Designing a minibinder against a Pseudomonas DUF3077 protein

The target was a DUF3077 domain-containing protein from Pseudomonas.

Target sequence: MSHPKNTTAPSPAQLPNLNQMEFGQPNMGDPDLFRINENVPMQVGLQFAADVSEGLHQLTERLAFCVNYGEDVYLNELRALSLPADIATTITRSAQYAIQRGEVQP

Starting binder sequence: MIFPFLDDDGDEDSETEIAEDAKKMFKEYLEEDDDGDGVISRDDAKIILQAAKEIHKILEKIIEKLLQ

Predicted complex (target, then binder):
């Protein structure tokens, strides 16, 4: 009876769903505008967070290039980075909390 | 302390907390009112973009660990 143990990479069936979490405050003191839905698979959410985080990086590099070359950068361009940052950080935190709580999809 | 100074010898700061702190600094700079011209100073833009860069670096690390 020699069976491999759970040594393979985790599958979606072994990971919990994301915790629901609210995010997207326009300003300090405002209510959150958005929420992670229930029943979102963790791998779907984390892949999306990775894509959004990479997009944030690429936009940040473009704007930094503009600043270094003396072009004007507008406040609303920087504000537009706020939502991607919220999305990626919130999904990442939701995934960590879901793992810590031990919630597992059967 | 504005910059991350995280020499925690026995205590682990969550990388997520560091990303949240960078996000808070990022948002605080974005809440400054301009006078409607819409152009932000170079110095402020550099600070804001550095915070966004830090958020990305930390998130990339965490997500790679979770997806491994």
């Amino acid at each position: 009876m020699s069976h491999p143990k759970n040594t393979t990479a985790p599958s979606p069936a072994q990971l919990p769903n994301l915790n629901q979490m609210e995010f997207g405050q326009p300003n300090m003191g405002d209510p959150d505008l958005f929420r992670i839905n229930e029943n979102v698979p963790m791998q779907v959410g984390l892949q999306f967070a990775a894509d959004v985080s990479e997009g944030l990086h690429q936009l940040t590099e473009r704007l930094a290039f503009c600043v270094n070359y003396g072009e004007d950068v507008y406040l609303n361009e920087l504000r537009a980075l706020s939502l991607p940052a919220d999305i990626a950080t919130t999904i990442t935190r939701s995934a960590q909390y879901a793992i810590q709580r031990g919630e597992v999809q059967p | 302390m504005i910059f991350p100074f995280l020499d925690d010898d026995g205590d682990e700061d969550s990388e997520t907390e560091i990303a949240e702190d960078a996000k808070k600094m990022f948002k605080e700079y974005l809440e400054e009112d301009d006078d409607g011209d819409g152009v932000i100073s170079r110095d402020d833009a550099k600070i804001i973009l550095q915070a966004a860069k830090e958020i990305h670096k930390i998130l990339e690390k965490i997500i790679e660990k979770l997806l491994q």

All structures and effects on binding described here were computed, and none was tested by experiment.

The first candidate combined K27T and I62T, and the predicted effect was inconsequential. K27, in the binder's first helix, had formed a salt bridge with the target's D86, whereas threonine only grazed target S82. In the second helix, T62 kept isoleucine's contact with target T92 but lost Q96. Both lost contacts seemed dispensable here, and the starting design remained the template.

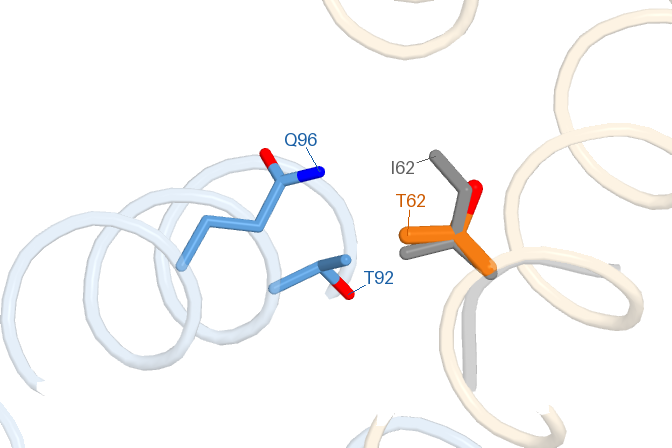
I62T beside target T92 and Q96, with the old side chain in gray, the new one in orange and target residues in blue. In every panel, a dashed line is a polar contact in that particular model; the text counts only contacts that most of the models share.

With T16V, E31H and G38E, the binder was expected to bind about as tightly, so the template stayed. V16 gave up a hydrogen bond to the target's Q96 but lay against both R93 and Q96. H31 shifted its contacts from target M28 to N27. In the binder's loop, E38 preserved glycine's hydrogen bond to target L75, which involved only backbone atoms.

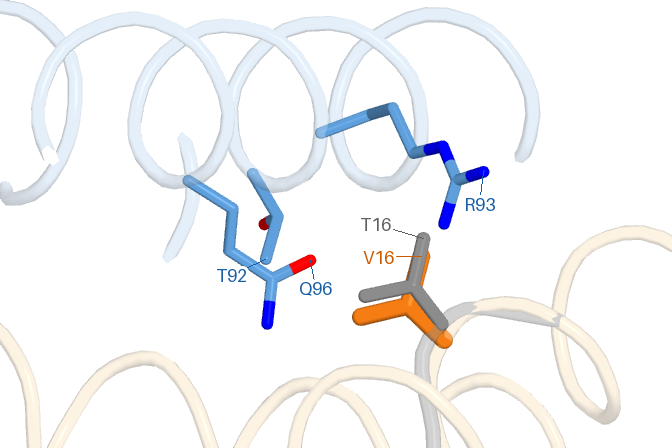
T16V with target T92, R93 and Q96.

The predicted affinity conferred by E20I and I63V trailed that of the template. No reliable bound structure emerged, so only the old contacts offered clues. Isoleucine could not reproduce E20's salt bridge to the target's R93, and valine, one carbon smaller than I63, may have covered target A49 and A50 less well.

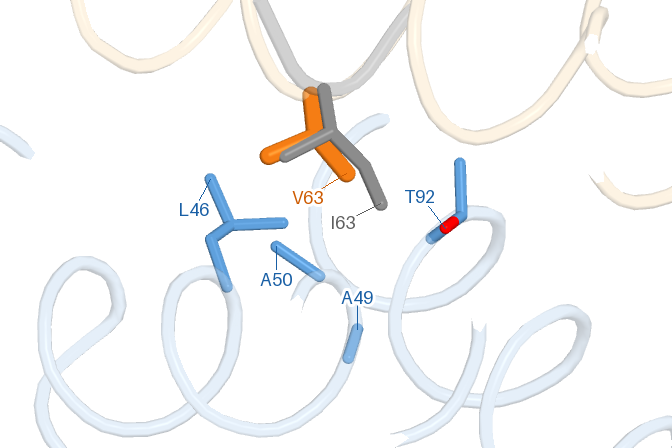
I63V with target L46, A49, A50 and T92.

When F26V, K53E and H56R were made, the binder was predicted to bind far worse, and again its placement was uncertain. F26 had rested on the target's L81 and S82, and H56 had hydrogen-bonded to target S53 and leaned on H57. K53 had paired with target E61, so reversing its charge could have introduced repulsion.

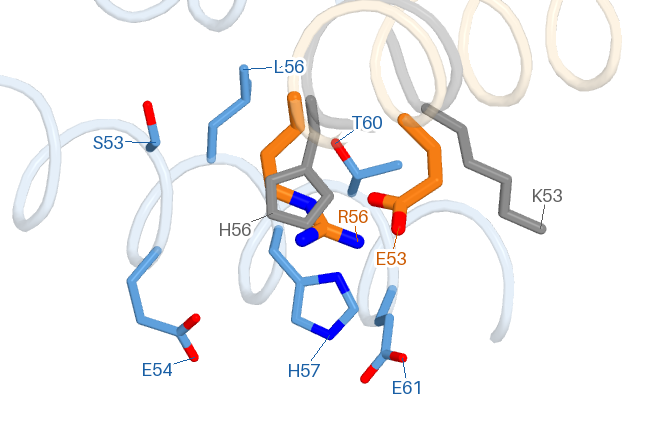
H56R and K53E with target S53, H57, T60 and E61.

In modelled binding, the E20D and D34L candidate was impaired. The shorter aspartate still formed a salt bridge with the target's R93, and loop position 34 had no lasting target contact before or after. The contacts did not explain the decline.

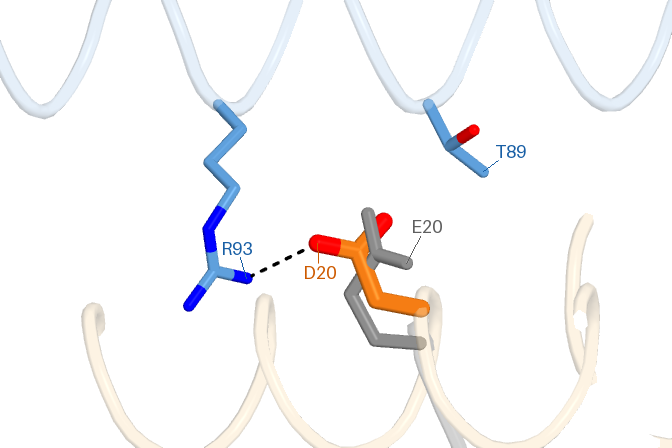
E20D with target T89 and R93.

The candidate carrying F26L and D33Q was predicted to be strongly beneficial, and it became the template. L26 only brushed the target's L81 and S82, where phenylalanine had packed, along with A85. In the loop, D33 had made no stable contact, but Q33 settled against target L75. Binder I40 also reached L75, and binder D35 gained a salt bridge to target R79. A smaller side chain at 26 or one fewer charge in the acidic loop may have let this region seat better.

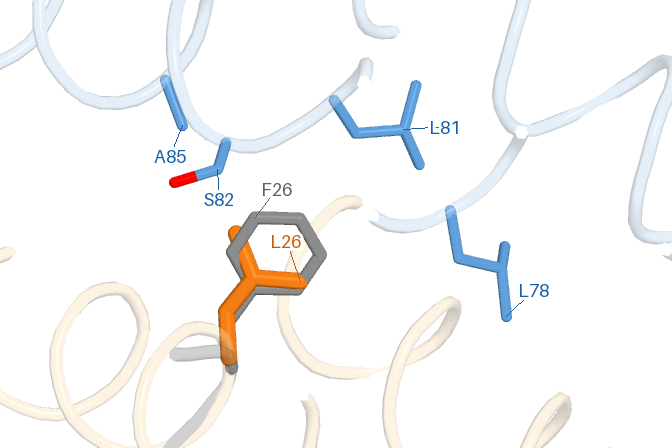
F26L with target L78, L81, S82 and A85.

With T16V, I62L and L66F, the binder was expected to bind more tightly, and all three swaps entered the template. L66 had touched only the target's L46, while the broader ring of F66 spanned L46, A95, Q96 and I99. L62 kept the contact with target T92, V16 again traded a hydrogen bond for packing on R93 and Q96, and binder D13 gained a salt bridge to R93. Covering more nonpolar surface with F66 was a plausible explanation, though that swap was not tested alone.

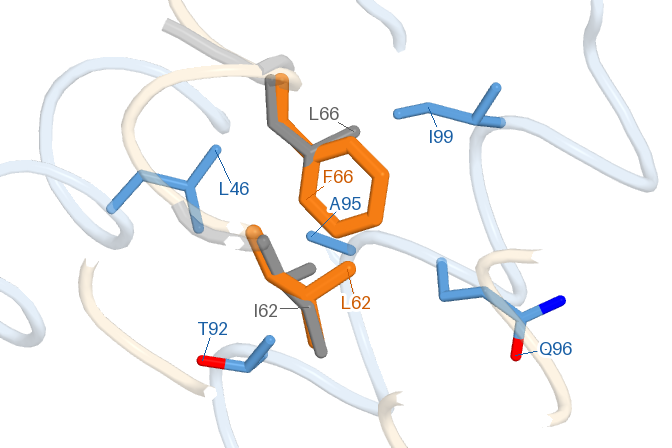
L66F and I62L with target L46, T92, A95, Q96 and I99.

The computed affinity conferred by E31N and L67F fell below the template's. E31 had lain against the target's N27 and M28 and hydrogen-bonded to the M28 backbone, but the shorter asparagine hardly reached them. Near the binder's C-terminus, F67 kept leucine's contact with target L46 and lost Q43, so both positions gave something up.

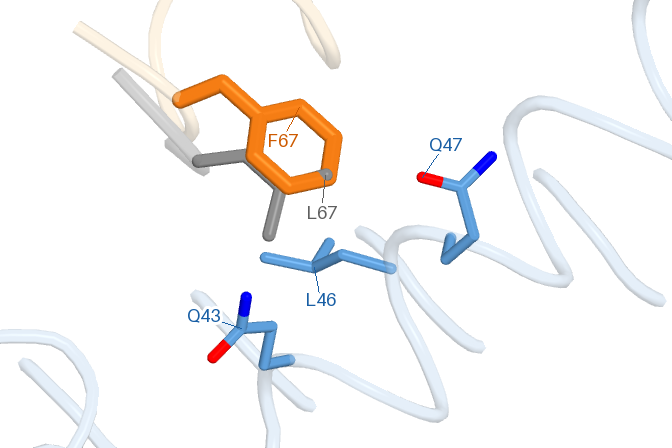
L67F with target Q43, L46 and Q47.

Given D13T, Q33F and L67W, the binder was predicted to bind worse. T13 exchanged the salt bridge to the target's R93 for hydrogen bonds to Q96 and Q100. F33 stayed on target L75, and W67 added Q47 to leucine's contacts. However, binder I40 lost L75, and L59 lost target T89 and T92, suggesting that the new contacts came at the expense of existing packing.

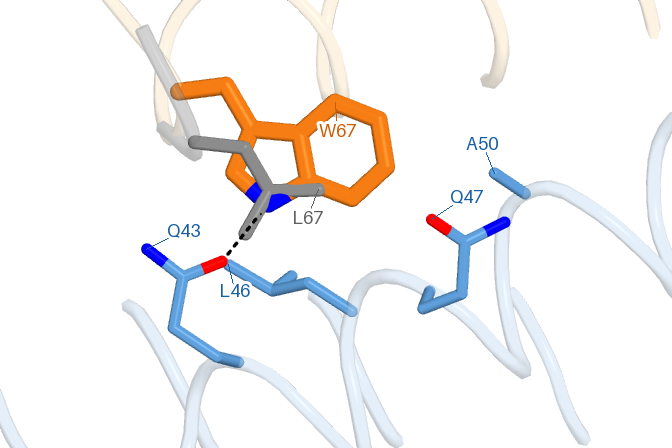
L67W with target Q43, L46, Q47 and A50.

The V16Y, E17R and Q33R candidate was greatly impaired in predicted binding. Tyrosine only skimmed the target's R93 and Q96, where valine had fitted. R17 lost glutamate's faint contact with R93, R33 left target L75, and the bridge from binder D35 to target R79 disappeared. Making the binder more positive near two target arginines may have been unfavorable.

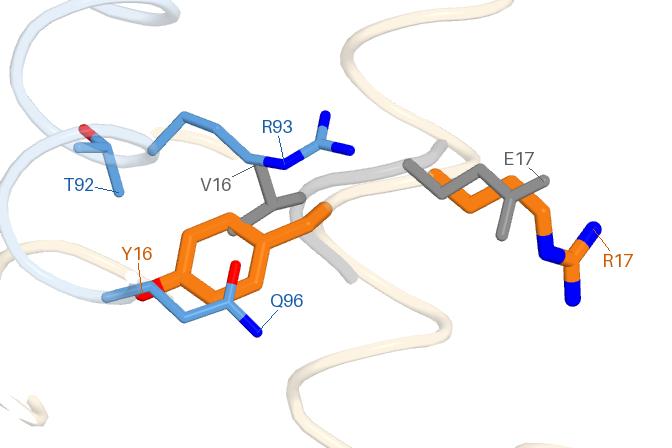
V16Y and E17R with target T92, R93 and Q96.

For E20F, L30I and E31K, the computed verdict was detrimental. F20 lay against the target's T89 and R93 but could not pair with the arginine's charge. I30 preserved leucine's contacts with target L78 and R79, while K31 held N27 and let go of M28. Binder D13 and D35 also lost their salt bridges, a cost that a new bridge from E17 to R93 apparently did not offset.

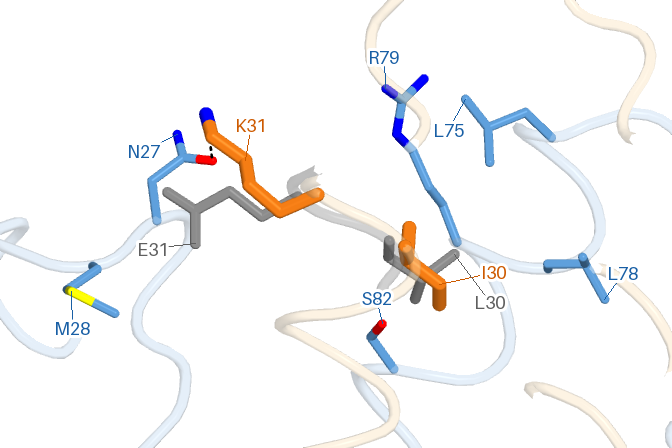
L30I and E31K with target N27, M28, L78 and R79.

With I55D and L67M, the binder was expected to bind much less tightly, and no dependable complex was obtained. I55 had packed against the target's L56, and L67 against Q43 and L46. Burying a charged aspartate beside a leucine is usually costly, which made I55D the likelier cause, although the methionine could have contributed.

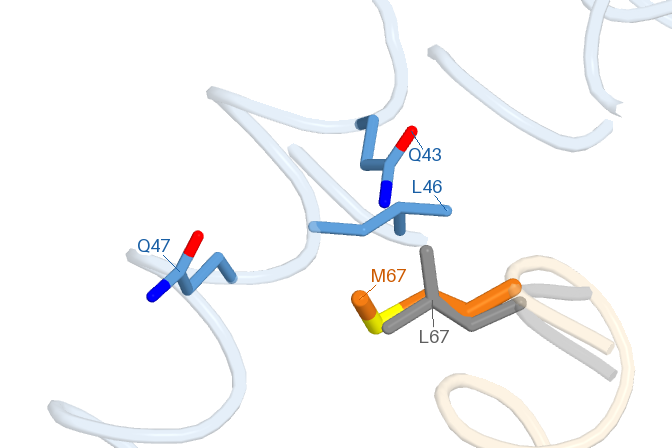
L67M with target Q43, L46 and Q47.

The modelled affinity conferred by E20R and L49M lagged far behind the template's. R20 put a positive charge beside the target's R93, replacing attraction with likely repulsion, and binder D13 lost its bridge to that residue too. In the second helix, M49 kept leucine's contacts with target T60, L63 and A64, but reached V67 instead of L78.

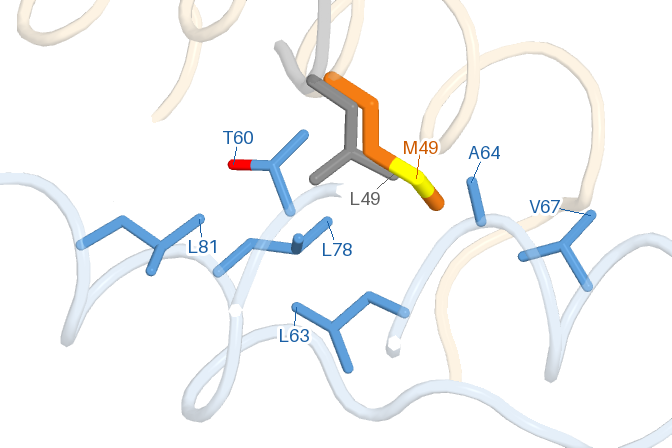
L49M with target T60, L63, A64, V67 and L78.

When L30I and Q33R were made, predicted binding was worse. I30 retained the target's L78 and R79 and added L75, while R33 had only a glancing contact with L75, where glutamine had packed. Binder D34 took over the R79 salt bridge from D35. The arginine may have unsettled the loop, though both swaps had also appeared separately in earlier weaker candidates.

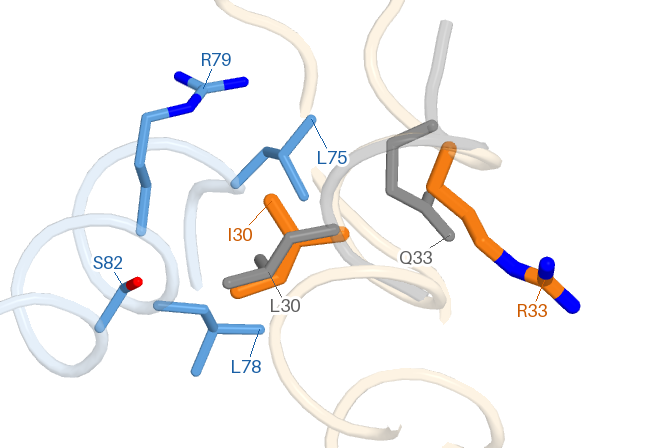
L30I and Q33R with target L75, L78, R79 and S82.

As modelled, binding of the D34P and A45L candidate was severely impaired. A45, at the start of the second helix, had scarcely met the target's V67 and L78, whereas leucine pressed on both and on L63 and A64. P34 gained a backbone hydrogen bond to target R79, but binder D35 lost its salt bridge there. Leucine may have crowded a tight space, or proline may have constrained the loop unfavorably.

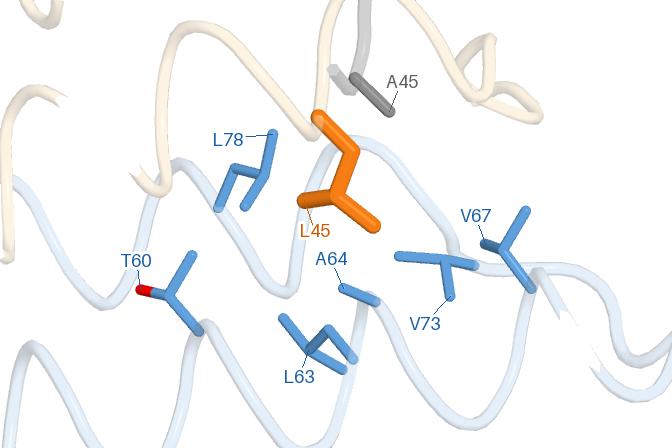
A45L with target L63, A64, V67 and L78.

The A19L, E31R and L49F candidate was predicted to be strongly detrimental. L19 made firmer contact than alanine with the target's T89, while R31 lost glutamate's hydrogen bond to M28. F49 kept all of leucine's partners and added target V67, but binder K46 lost V67 and D13 lost its bridge to R93. The ring may have been too bulky for a site that leucine already filled.

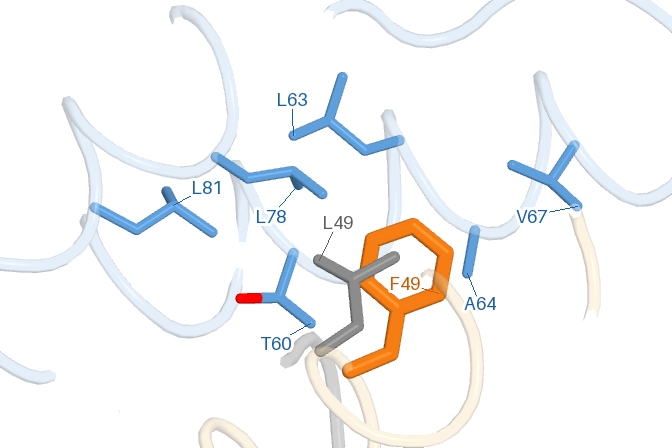
L49F with target T60, L63, A64, V67 and L78.

With E20V and D35G, the binder was expected to bind far less tightly. Each swap removed an acid paired with a target arginine: V20 merely packed against R93, and G35 hardly contacted R79. Binder D13 and K27 lost their salt bridges as well, consistent with a broad loss of charge pairing.

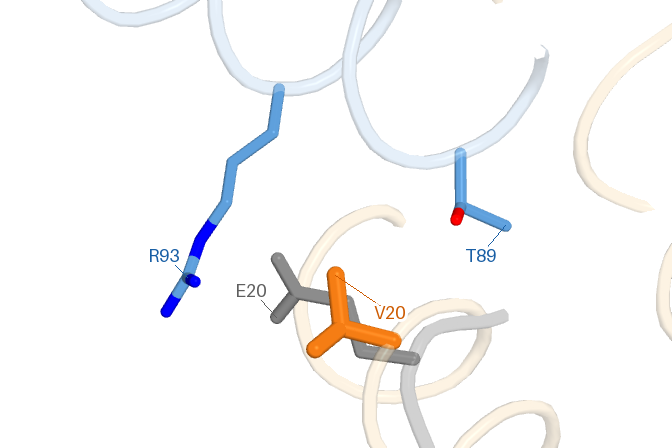
E20V with target T89 and R93.

The predicted affinity conferred by F66M and L67M fell short of the template's. M66 kept the target's L46, Q96 and I99 but exchanged A95 for T92, and M67 kept L46 while moving from Q43 to Q47. Similar surface was covered, so the flexible methionines may simply have fitted it less snugly.

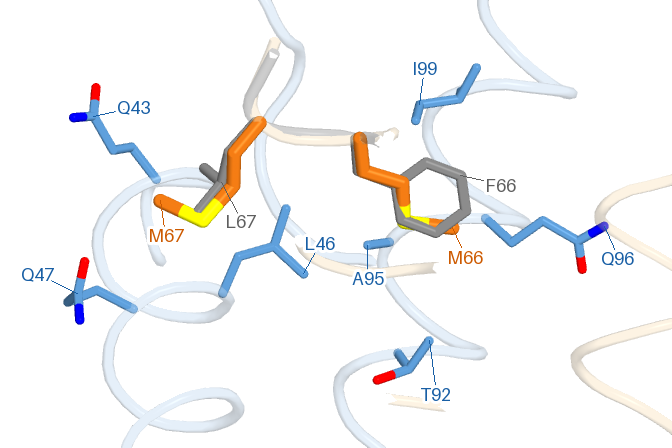
F66M and L67M with target Q43, L46, Q47, A95, Q96 and I99.

Given Q33E, V39T and I63V, the binder was predicted to bind far worse. E33 restored a negative charge to the loop and largely lost the target's L75. T39 kept target Y74 but lost D72. V63 touched only target L46, whereas isoleucine had also covered A49 and A50. All three positions lost packing, and their shares of the decline could not be separated.

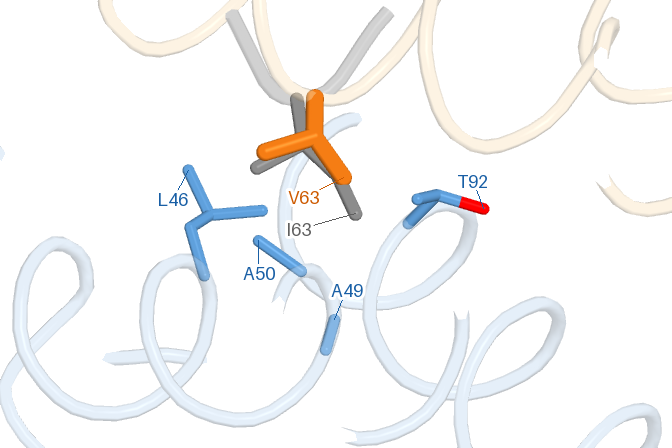
I63V with target L46, A49, A50 and T92.

The best design overall carried T16V, F26L, D33Q, I62L and L66F. It was predicted to bind far better than the starting design, with a confidently modelled interface.

Final binder sequence: MIFPFLDDDGDEDSEVEIAEDAKKMLKEYLEEQDDGDGVISRDDAKIILQAAKEIHKILEKLIEKFLQ

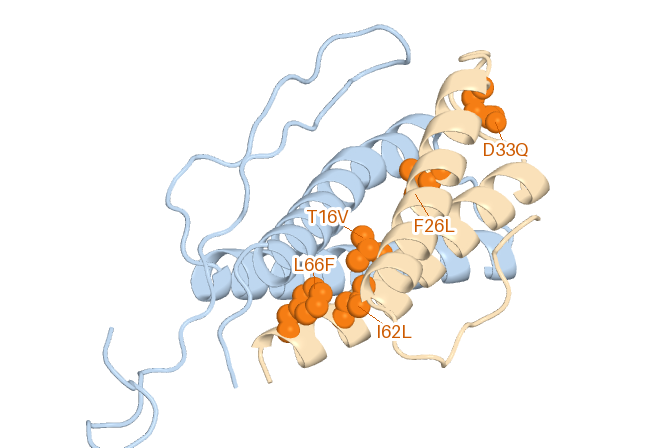
The whole final complex, with the target in pale blue, the binder in pale orange and side chains that differ from the start as orange spheres.

Because swaps always came in groups, advice on any one position remained an inference. Along the binder's second helix, the predictions favored well-fitted nonpolar side chains: leucine at 49 against target T60, L63, A64 and L78, isoleucine at 55 against L56, and leucine at 59 against A88, T89 and T92. Toward the helix's end they favored isoleucine at 63, phenylalanine at 66 and leucine at 67, all around target L46, with the ring extending to A95, Q96 and I99.

In the first helix and loop, the predictions favored acids facing the target's arginines, with binder D13 and E20 at R93 and D35 at R79, while binder K23 paired with D86. They also favored valine at 16, leucine at 26 and 30, and a neutral glutamine at 33 against target L75. Backbone hydrogen bonds from binder G38 and I40 to target L75 and V73 held the loop in the model.

The predictions argued against replacing E20, adding positive charge near the target's arginines, placing a charge at binder position 33 or 55, shortening I63, and adding bulk at 45, 49 or 67. Extra contacts often accompanied weaker predicted binding when they displaced existing packing or salt bridges.